# Minibinder against a Streptomycetaceae MarR-type HTH protein

## Starting design

The target was an HTH marR-type domain-containing protein from Streptomycetaceae, possibly one domain of a longer chain. MarR-family proteins are bacterial transcription regulators that bind DNA.

Target sequence: MLDAQRAIGYLIRVGQQVHTKLWSEHVGSELTAPQYAVLDALELEPGADQRTVGELASLDKATMAEMVSRLVRRGLVQRRRDPSDGRRNLLSLSPAGQDLLHRSAAGVAEVQRLLLAPLAEEEHEAALALIGKAARL

The binder was a 70-residue minibinder.

Starting design: SRRRIRRILRRLTRKAEKLLKKKKKGKFTEKDKEKLESYMARFEIKFFGFGGAGFSEEFSAFSAVVAAIS

The predicted pose of the binder on its target:
Amino acid sequence: MLDAQRAIGYLIRVGQQVHTKLWSEHVGSELTAPQYAVLDALELEPGADQRTVGELASLDKATMAEMVSRLVRRGLVQRRRDPSDGRRNLLSLSPAGQDLLHRSAAGVAEVQRLLLAPLAEEEHEAALALIGKAARL
Amino acid sequence: SRRRIRRILRRLTRKAEKLLKKKKKGKFTEKDKEKLESYMARFEIKFFGFGGAGFSEEFSAFSAVVAAIS
Repeated sequence: MLDAQRAIGYLIRVGQQVHTKLWSEHVGSELTAPQYAVLDALELEPGADQRTVGELASLDKATMAEMVSRLVRRGLVQRRRDPSDGRRNLLSLSPAGQDLLHRSAAGVAEVQRLLLAPLAEEEHEAALALIGKAARL
Repeated sequence: SRRRIRRILRRLTRKAEKLLKKKKKGKFTEKDKEKLESYMARFEIKFFGFGGAGFSEEFSAFSAVVAAIS
């Protein structure tokens, strides 16, 4: 293979374009995929600090910090300092954040299903495993 | 980790159990149906995304709760 890295990079870029289109069609513009991942993590790991939630959502520290500030401004996430450790921020969902998460989840699942639809069902687990490995997950 | 994923799957089951209690009291609303659909979609993604065979007990428990609501 003369340039396997170029081929996979192209495939990732095109795959992201498909994901963006499907997201717009089935979820809409109210919530981005990274924002959805943060809301999902917050409901499923109550009491988690900002660092832990960022790790769960696969976001780097700077991206996570900017994202949380935006979600707090929108009234979807509540942030408070950990009284036992002033360097930690604790995050939780507001009622509005929970509502948006629940309203969005079916559309998000549909995006996932449609991305995999061209593959035979028996290929789905292997595809996820290989992509996850390449992503260092 | 498998321990974290197992905890997440069990938490989704507990959330669905709260909806079952509302159903038994005759207080199950359209909003609760939306929540149930949310829990089902998110359970499926995590279950199949993390190698479902290792979480068969969690799948059985969740499925039983969903069946009892429907």

Nothing here was tested at the bench: the structures, and every change in affinity, are a model's predictions.

The binder laid two helices across a mostly helical surface of the target. On helix 1, Arg4 and Arg7 formed salt bridges with the target's Glu45, while Ile8, Arg11 and Leu12 packed against its Leu44. On helix 2, Lys31 paired with the target's Asp99, and Arg42 bridged its Asp40 and Glu43. Lys46 also paired with Asp40. Between these charges, Ser38 rested on the target's His102, Ala41 on its Ala105, and Ile45 on its Ala109 and Gln112. One awkward spot was Glu34, which sat close to Asp99, a residue of the same charge.

All mutations below are in the binder, and each mutant is compared with the baseline, the best design up to that point.

## 1. p.Ala41Asn

The mutant carried p.Ala41Asn, and its predicted affinity decreased greatly; the baseline stayed as it was. Ala41, on helix 2, had packed against the target's Ala105. The model could not place the mutant reliably, so Asn41's own contacts are unknown. A plausible reason is that a larger, polar side chain suited this small, nonpolar spot poorly.

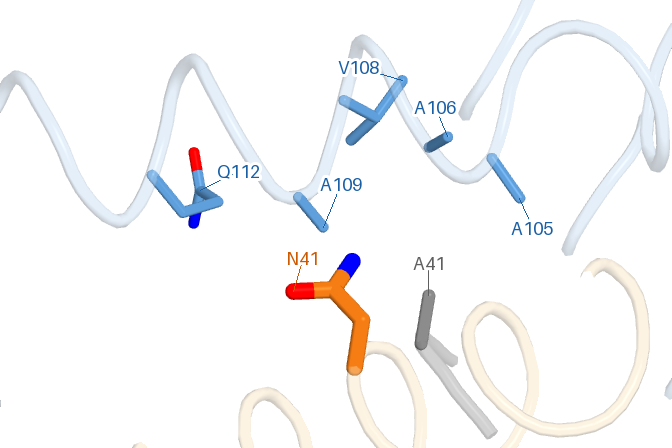
Close-up of p.Ala41Asn, with the old side chain in gray, the new one in orange and target residues Ala105, Ala106, Val108, Ala109 and Gln112 in blue. Dashes in these pictures mark polar contacts in a single prediction; the text follows the consensus of the predictions, so the two can differ.

## 2. p.Arg11Glu + p.Tyr39His + p.Lys46Arg

With these three mutations together, predicted affinity decreased, and the baseline was kept. In the baseline, Arg11 packed on the target's Leu44 and Pro46, Tyr39 touched Glu43 and His102 only lightly, and Lys46 paired with Asp40. No dependable pose came back for the mutant. Glu11 put a negative charge near an acidic stretch of the target, which may have hurt, but the trial cannot separate the three.

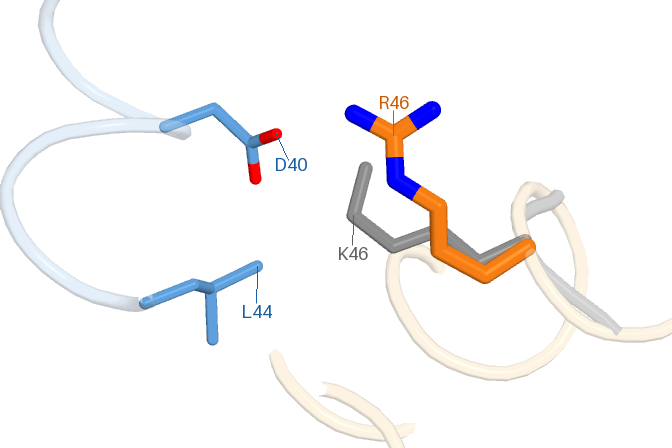
Close-up of p.Lys46Arg, laid onto the earlier design's pose, with target residues Asp40 and Leu44.

## 3. p.Arg4Leu + p.Lys15Gln + p.Ser38Thr

Predicted affinity decreased greatly for this triple mutant, which was not carried forward. Arg4 had held a salt bridge to the target's Glu45 and packed on Leu56; Lys15 had lain against Glu43, and Ser38 against His102. The mutant's binding pose was too uncertain to read. Leucine cannot pair with Glu45, so losing that charge may have contributed, though the share of each mutation is unknown.

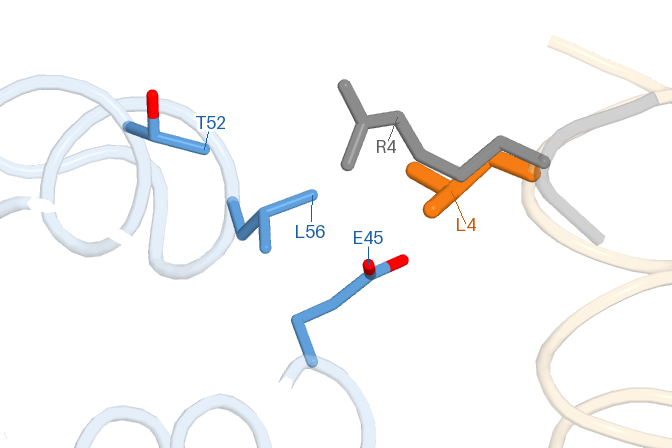
Close-up of p.Arg4Leu, laid onto the earlier design's pose, with target residues Glu45, Thr52 and Leu56.

## 4. p.Arg7Lys + p.Glu34Met + p.Tyr39Arg

This combination brought a large decrease in predicted affinity, leaving the baseline in place. Arg7 had bridged to the target's Glu45, Glu34 had packed on Arg103 despite its clash of charge with Asp99, and Tyr39 had made slight contact with Glu43 and His102. Lysine kept the charge at position 7, and methionine removed the like charge at 34. With no reliable mutant pose, the contacts do not explain the size of the loss or point to one mutation.

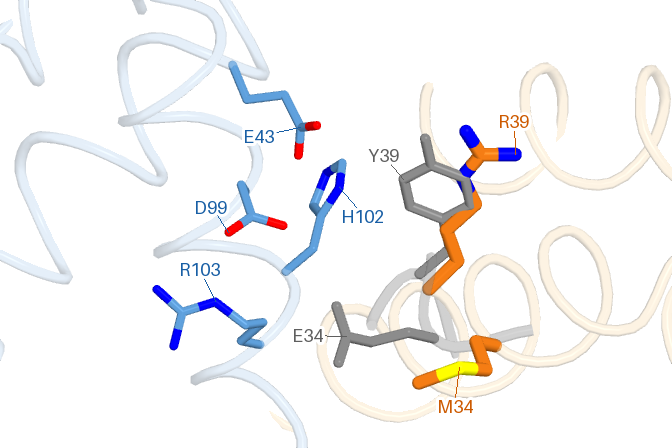
Close-up of p.Glu34Met and p.Tyr39Arg, with target residues Glu43, Asp99, His102 and Arg103.

## 5. p.Ile45Met

Predicted affinity increased with this single mutation, and the mutant became the new baseline. Ile45, on helix 2, had packed on the target's Ala109 and Gln112. Met45 kept both contacts and added Val108. The longer, unbranched side chain probably covered more of this largely nonpolar patch.

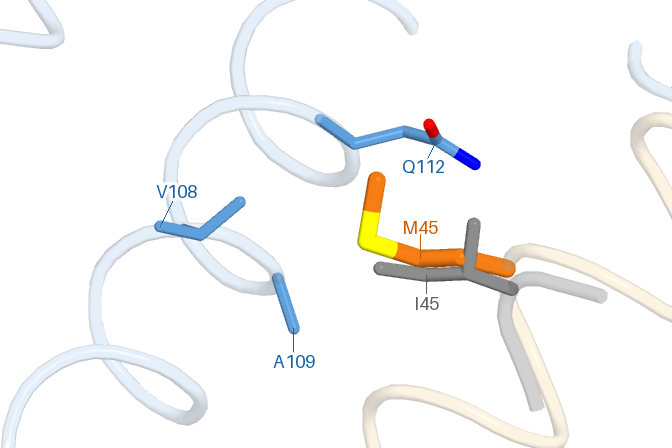
Close-up of p.Ile45Met, with target residues Val108, Ala109 and Gln112.

## 6. p.Ala41Asn

The mutation from the first trial was made again, now beside Met45. Predicted affinity again decreased greatly, and the baseline did not change. This time the pose was readable: Ala41 had only grazed the target's Ala105 and Ala109, whereas Asn41 packed on both. Tyr39 also gained packing on His102, while Ile8 lost its contact with Glu45. More contact did not mean better predicted binding; the likely penalty was a polar amide pressed against alanines.

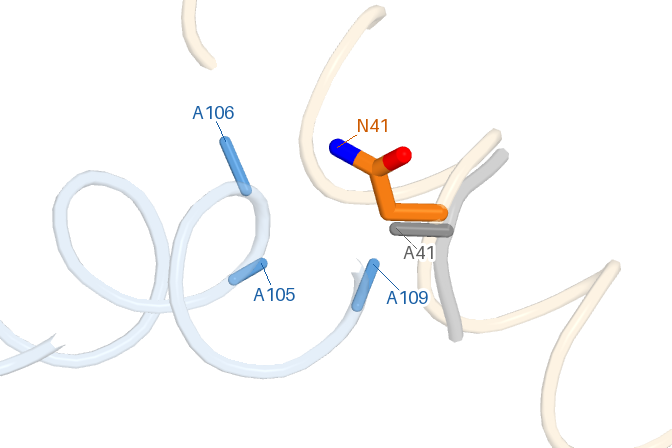
Close-up of p.Ala41Asn in the Met45 background, with target residues Ala105, Ala106 and Ala109.

## 7. p.Met45Trp

Replacing Met45 with tryptophan decreased predicted affinity greatly, so Met45 was retained. The methionine had reached the target's Val108, Ala109 and Gln112; of these, Trp45 packed only on Gln112. The bulky, rigid ring system was probably too large to settle into the patch that methionine had filled.

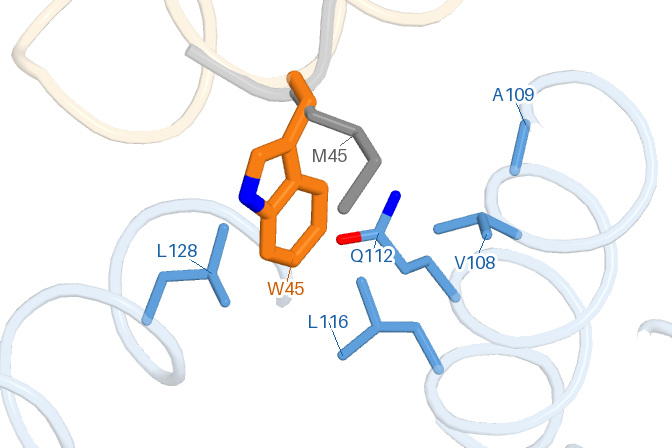
Close-up of p.Met45Trp, with target residues Val108, Ala109, Gln112, Leu116 and Leu128.

## 8. p.Ser38Asp

For this mutant, predicted affinity showed a large decrease, and the baseline remained. Ser38 sat in the middle of helix 2, packed on the target's His102. Asp38 had no trustworthy modelled position. One possible reason is that a small neutral side chain gave way to a negative charge on a side of the interface where the target already had Asp99.

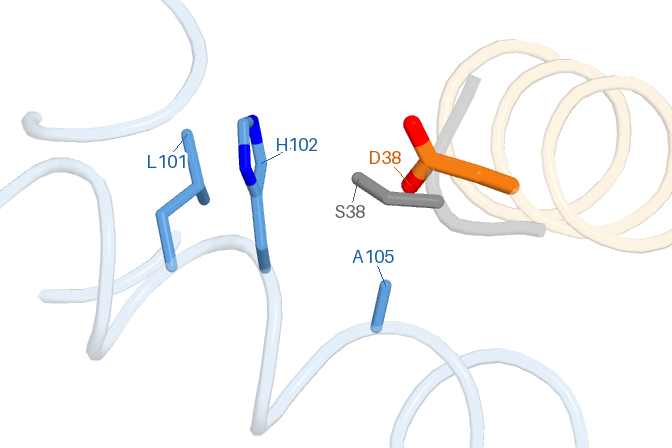
Close-up of p.Ser38Asp, with target residues Leu101, His102 and Ala105.

## 9. p.Tyr39Leu

Here too predicted affinity decreased greatly, and the mutant was set aside. Tyr39, on helix 2, had made only light contact with the target's Glu43 and His102, and the mutant gave no clear pose. Leucine lacks both the aromatic ring and the hydroxyl, which may matter beside these polar residues. Even so, such slight contacts do not account for so large a drop.

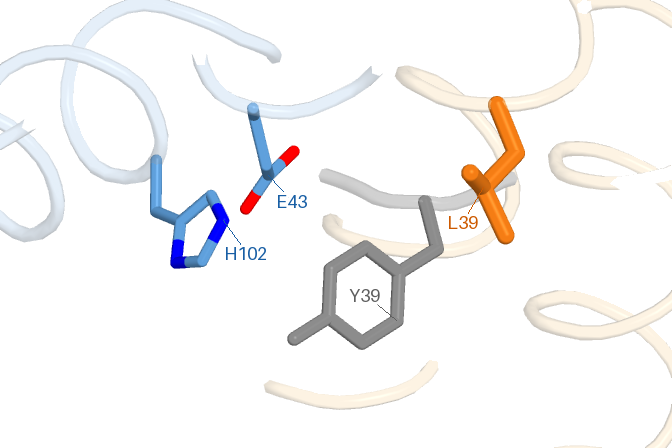
Close-up of p.Tyr39Leu, with target residues Glu43 and His102.

## 10. p.Phe48Glu

Predicted affinity increased, and this mutant replaced the baseline. Phe48, near the end of helix 2, had brushed the target's Leu128 without settling on it. Glu48 packed on Leu128 and formed hydrogen bonds with Gln112 and His124. The gain probably came from giving these two polar target residues a polar partner that phenylalanine could not provide.

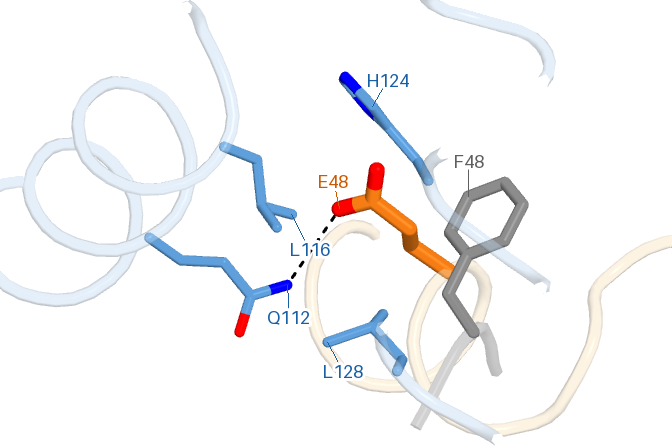
Close-up of p.Phe48Glu, with target residues Gln112, Leu116, His124 and Leu128.

## 11. p.Arg11Trp

Predicted affinity decreased greatly when Arg11 became tryptophan, and the baseline was unchanged. On helix 1, the arginine side chain had hydrogen-bonded to the backbone of the target's Leu44 while packing on Leu44 and Pro46. The mutant could not be placed with confidence. Tryptophan can pack on nonpolar residues but carries no positive charge, a likely drawback next to the target's acidic Glu43 and Glu45.

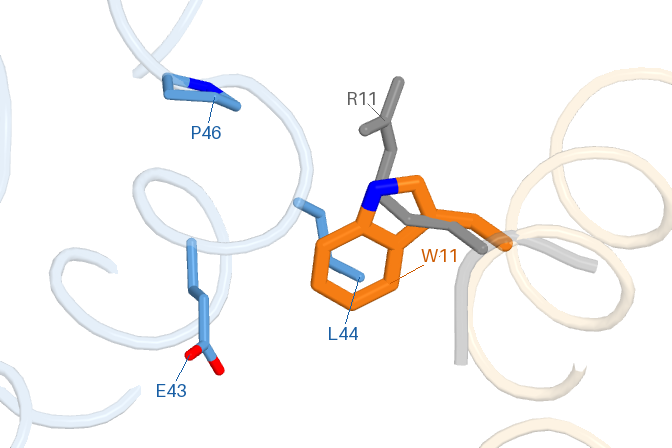
Close-up of p.Arg11Trp, with target residues Glu43, Leu44 and Pro46.

## 12. p.Arg42Lys

This conservative swap gave a large decrease in predicted affinity and was not adopted. Arg42, on helix 2, had bridged the target's Asp40 and Glu43 while packing on Leu44, Leu101 and Ala105. No solid pose was available for Lys42. Lysine has the same charge but a smaller head group with less capacity for hydrogen bonding, which may be why it was a poor substitute between two acids.

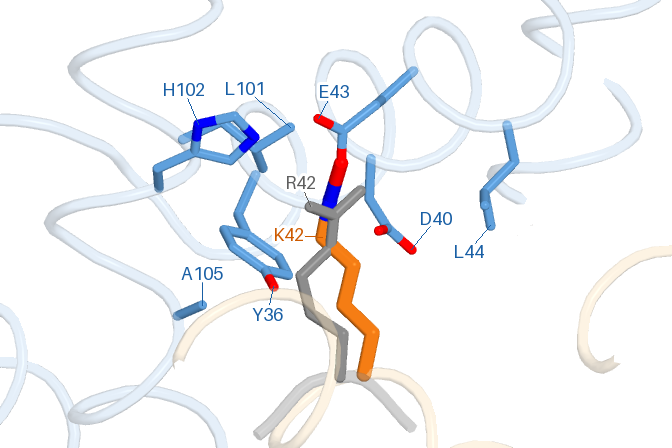
Close-up of p.Arg42Lys, with target residues Tyr36, Asp40, Glu43, Leu44, Leu101, His102 and Ala105.

## 13. p.Lys15Leu + p.Met40Gln + p.Gly54Asn

Together these mutations increased predicted affinity, and the triple mutant became the baseline. Lys15 had packed on the target's Glu43, and Leu15 did the same. Positions 40 and 54 had no lasting contact with the target before or after. Elsewhere, the backbone of Gly52 gained a hydrogen bond to Glu125. The contacts offer no firm explanation, and the gain cannot be assigned to any one of the three.

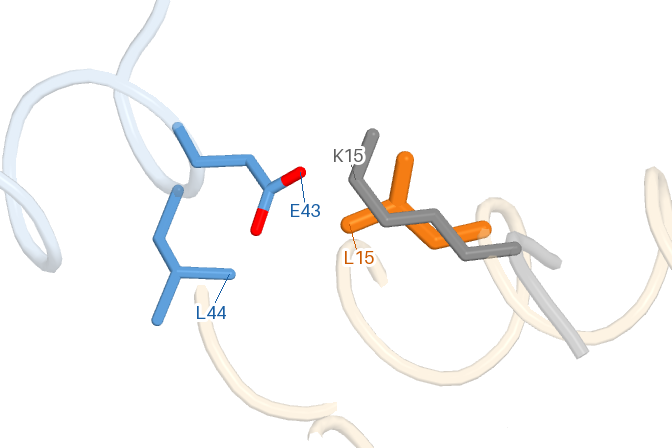
Close-up of p.Lys15Leu, with target residues Glu43 and Leu44.

## 14. p.Glu34Arg

Predicted affinity was essentially unchanged, and the baseline was kept. Glu34 had packed on the target's Arg103 while facing the like charge of Asp99. Arg34 merely skimmed His102, and the Gly52 backbone hydrogen bond to Glu125 disappeared. Reversing the charge removed the conflict with Asp99 but put a positive group near Arg103, so the two effects may have cancelled.

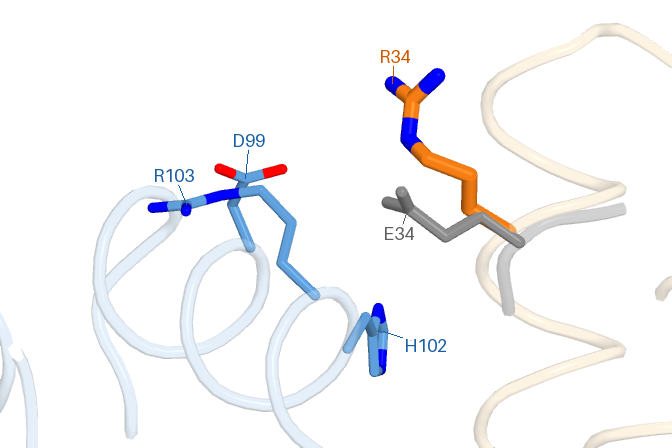
Close-up of p.Glu34Arg, with target residues Asp99, His102 and Arg103.

## 15. p.Gly49Ser

This mutant left predicted affinity about level, and the baseline stood. Gly49, near the end of helix 2, had lightly touched the target's Leu128; Ser49 instead hydrogen-bonded to Gln112. In exchange, Met45 lost its packing on Ala109, Glu48 its hydrogen bond to Gln112, and Gly52 its bond to Glu125. The new polar contact was probably offset by those losses.

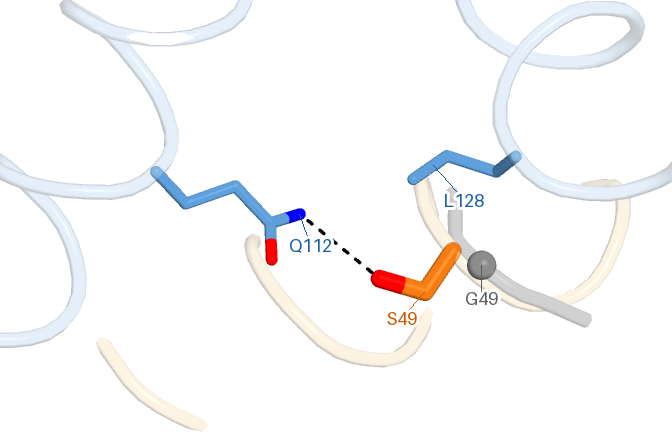
Close-up of p.Gly49Ser, with target residues Gln112 and Leu128.

## 16. p.Arg4Glu

Predicted affinity decreased, and Arg4 was retained. The arginine, near the start of helix 1, had bridged to the target's Glu45 and packed on Leu56. Glu4 faced Glu45 with the same charge and no longer packed on Leu56; Glu48 also lost its hydrogen bond to Gln112. Repulsion in place of attraction at Glu45 is the likeliest cause.

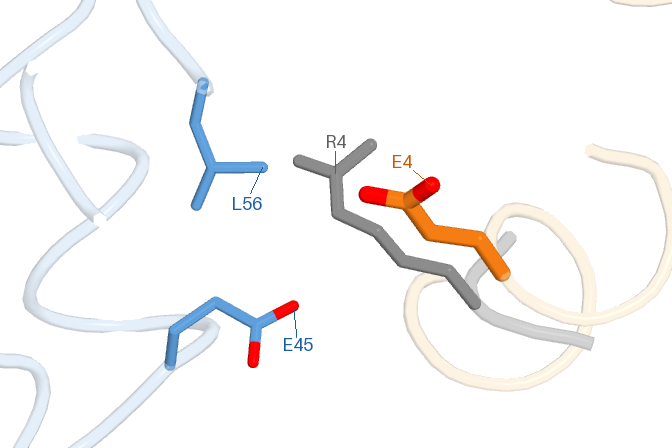
Close-up of p.Arg4Glu, with target residues Glu45 and Leu56.

## 17. p.Arg14Gln + p.Lys25Ala + p.Lys33Arg

Predicted affinity held steady with these three mutations, and the baseline was not replaced. None of the positions had a lasting contact with the target, before or after. The one recorded loss was the Gly52 backbone hydrogen bond to Glu125. Side chains this far from the target probably had little direct influence on binding.

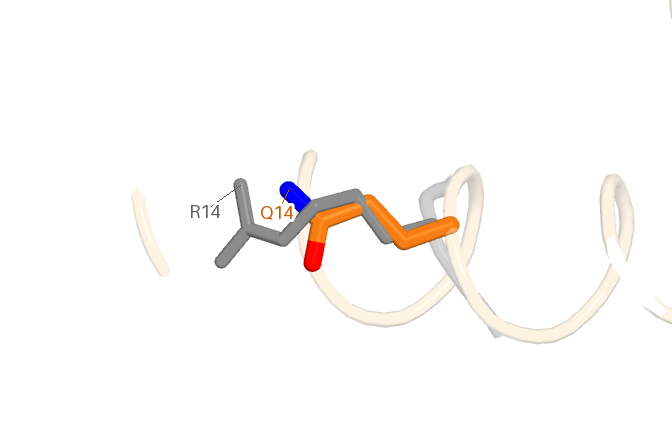
Close-up of p.Arg14Gln, where no target residue is close enough to be drawn.

## 18. p.Arg42Lys

The swap from trial 12 was repeated in the newer background. Predicted affinity again decreased greatly, and the baseline stayed. Now the pose could be read: Lys42 kept both salt bridges, to the target's Asp40 and Glu43, and its packing on Leu101, but lost Ala105. Ile8, Lys46 and Glu48 each lost a contact as well. Charge alone was evidently not enough in the model; arginine's broader head group probably fitted better.

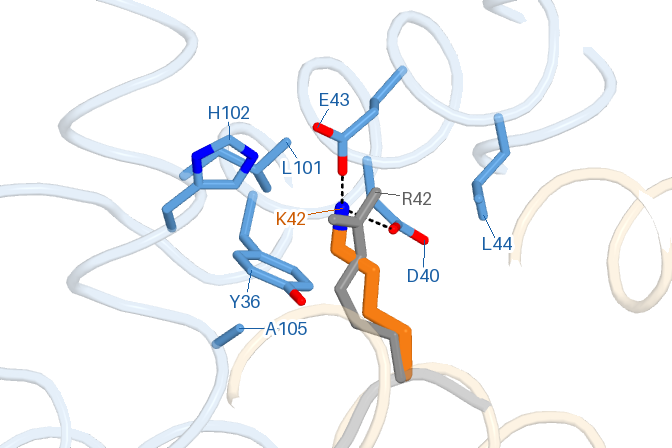
Close-up of p.Arg42Lys in the newer background, with target residues Tyr36, Asp40, Glu43, Leu44, Leu101, His102 and Ala105.

## Final design

The best design was the triple mutant of trial 13, which also carried the mutations from trials 5 and 10. Relative to the start it had p.Lys15Leu + p.Met40Gln + p.Ile45Met + p.Phe48Glu + p.Gly54Asn, and its predicted affinity had increased greatly.

Final design: SRRRIRRILRRLTRLAEKLLKKKKKGKFTEKDKEKLESYQARFEMKFEGFGGANFSEEFSAFSAVVAAIS

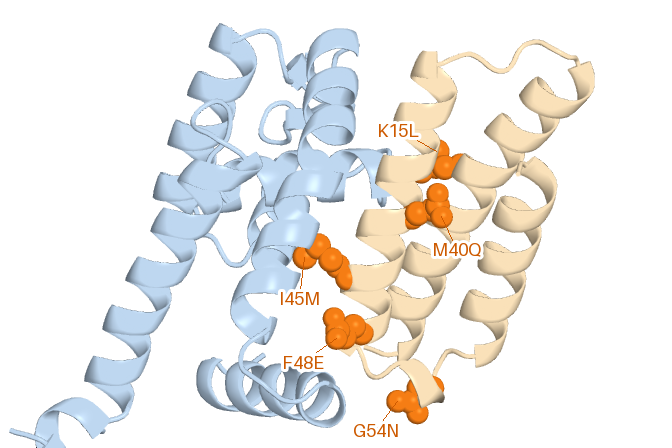
The whole final complex, with the target in pale blue, the binder in pale orange and the side chains that differ from the start as orange spheres.

## What this target wants from a binder

The predictions favor positive charge against the target's acidic patch of Asp40, Glu43 and Glu45. Arginine was preferred at binder position 42, where lysine failed twice, and at position 4, where glutamate did worse. Arginine also looked best at position 11: tryptophan failed alone, and glutamate failed within a group.

The middle of helix 2 calls for restraint. Position 41 favored alanine over asparagine in two backgrounds, and position 38 favored serine over aspartate. Tyrosine was the better choice at 39, although its light contacts do not show why.

Toward the end of helix 2, position 45 wants a flexible nonpolar side chain: methionine beat both isoleucine and tryptophan. Position 48 favors glutamate, which can meet the target's Gln112 and His124.

Other positions were more forgiving. Glutamate and arginine were about equal at 34, as were glycine and serine at 49, and changes away from the interface at 14, 25 and 33 were neutral together. Leucine at 15 arrived within a successful group, so its own value remains unproven.

The main things to avoid are negative charge facing the acidic patch, polar or bulky side chains in the small nonpolar spots, and the assumption that more contacts, or the same charge, will preserve predicted affinity.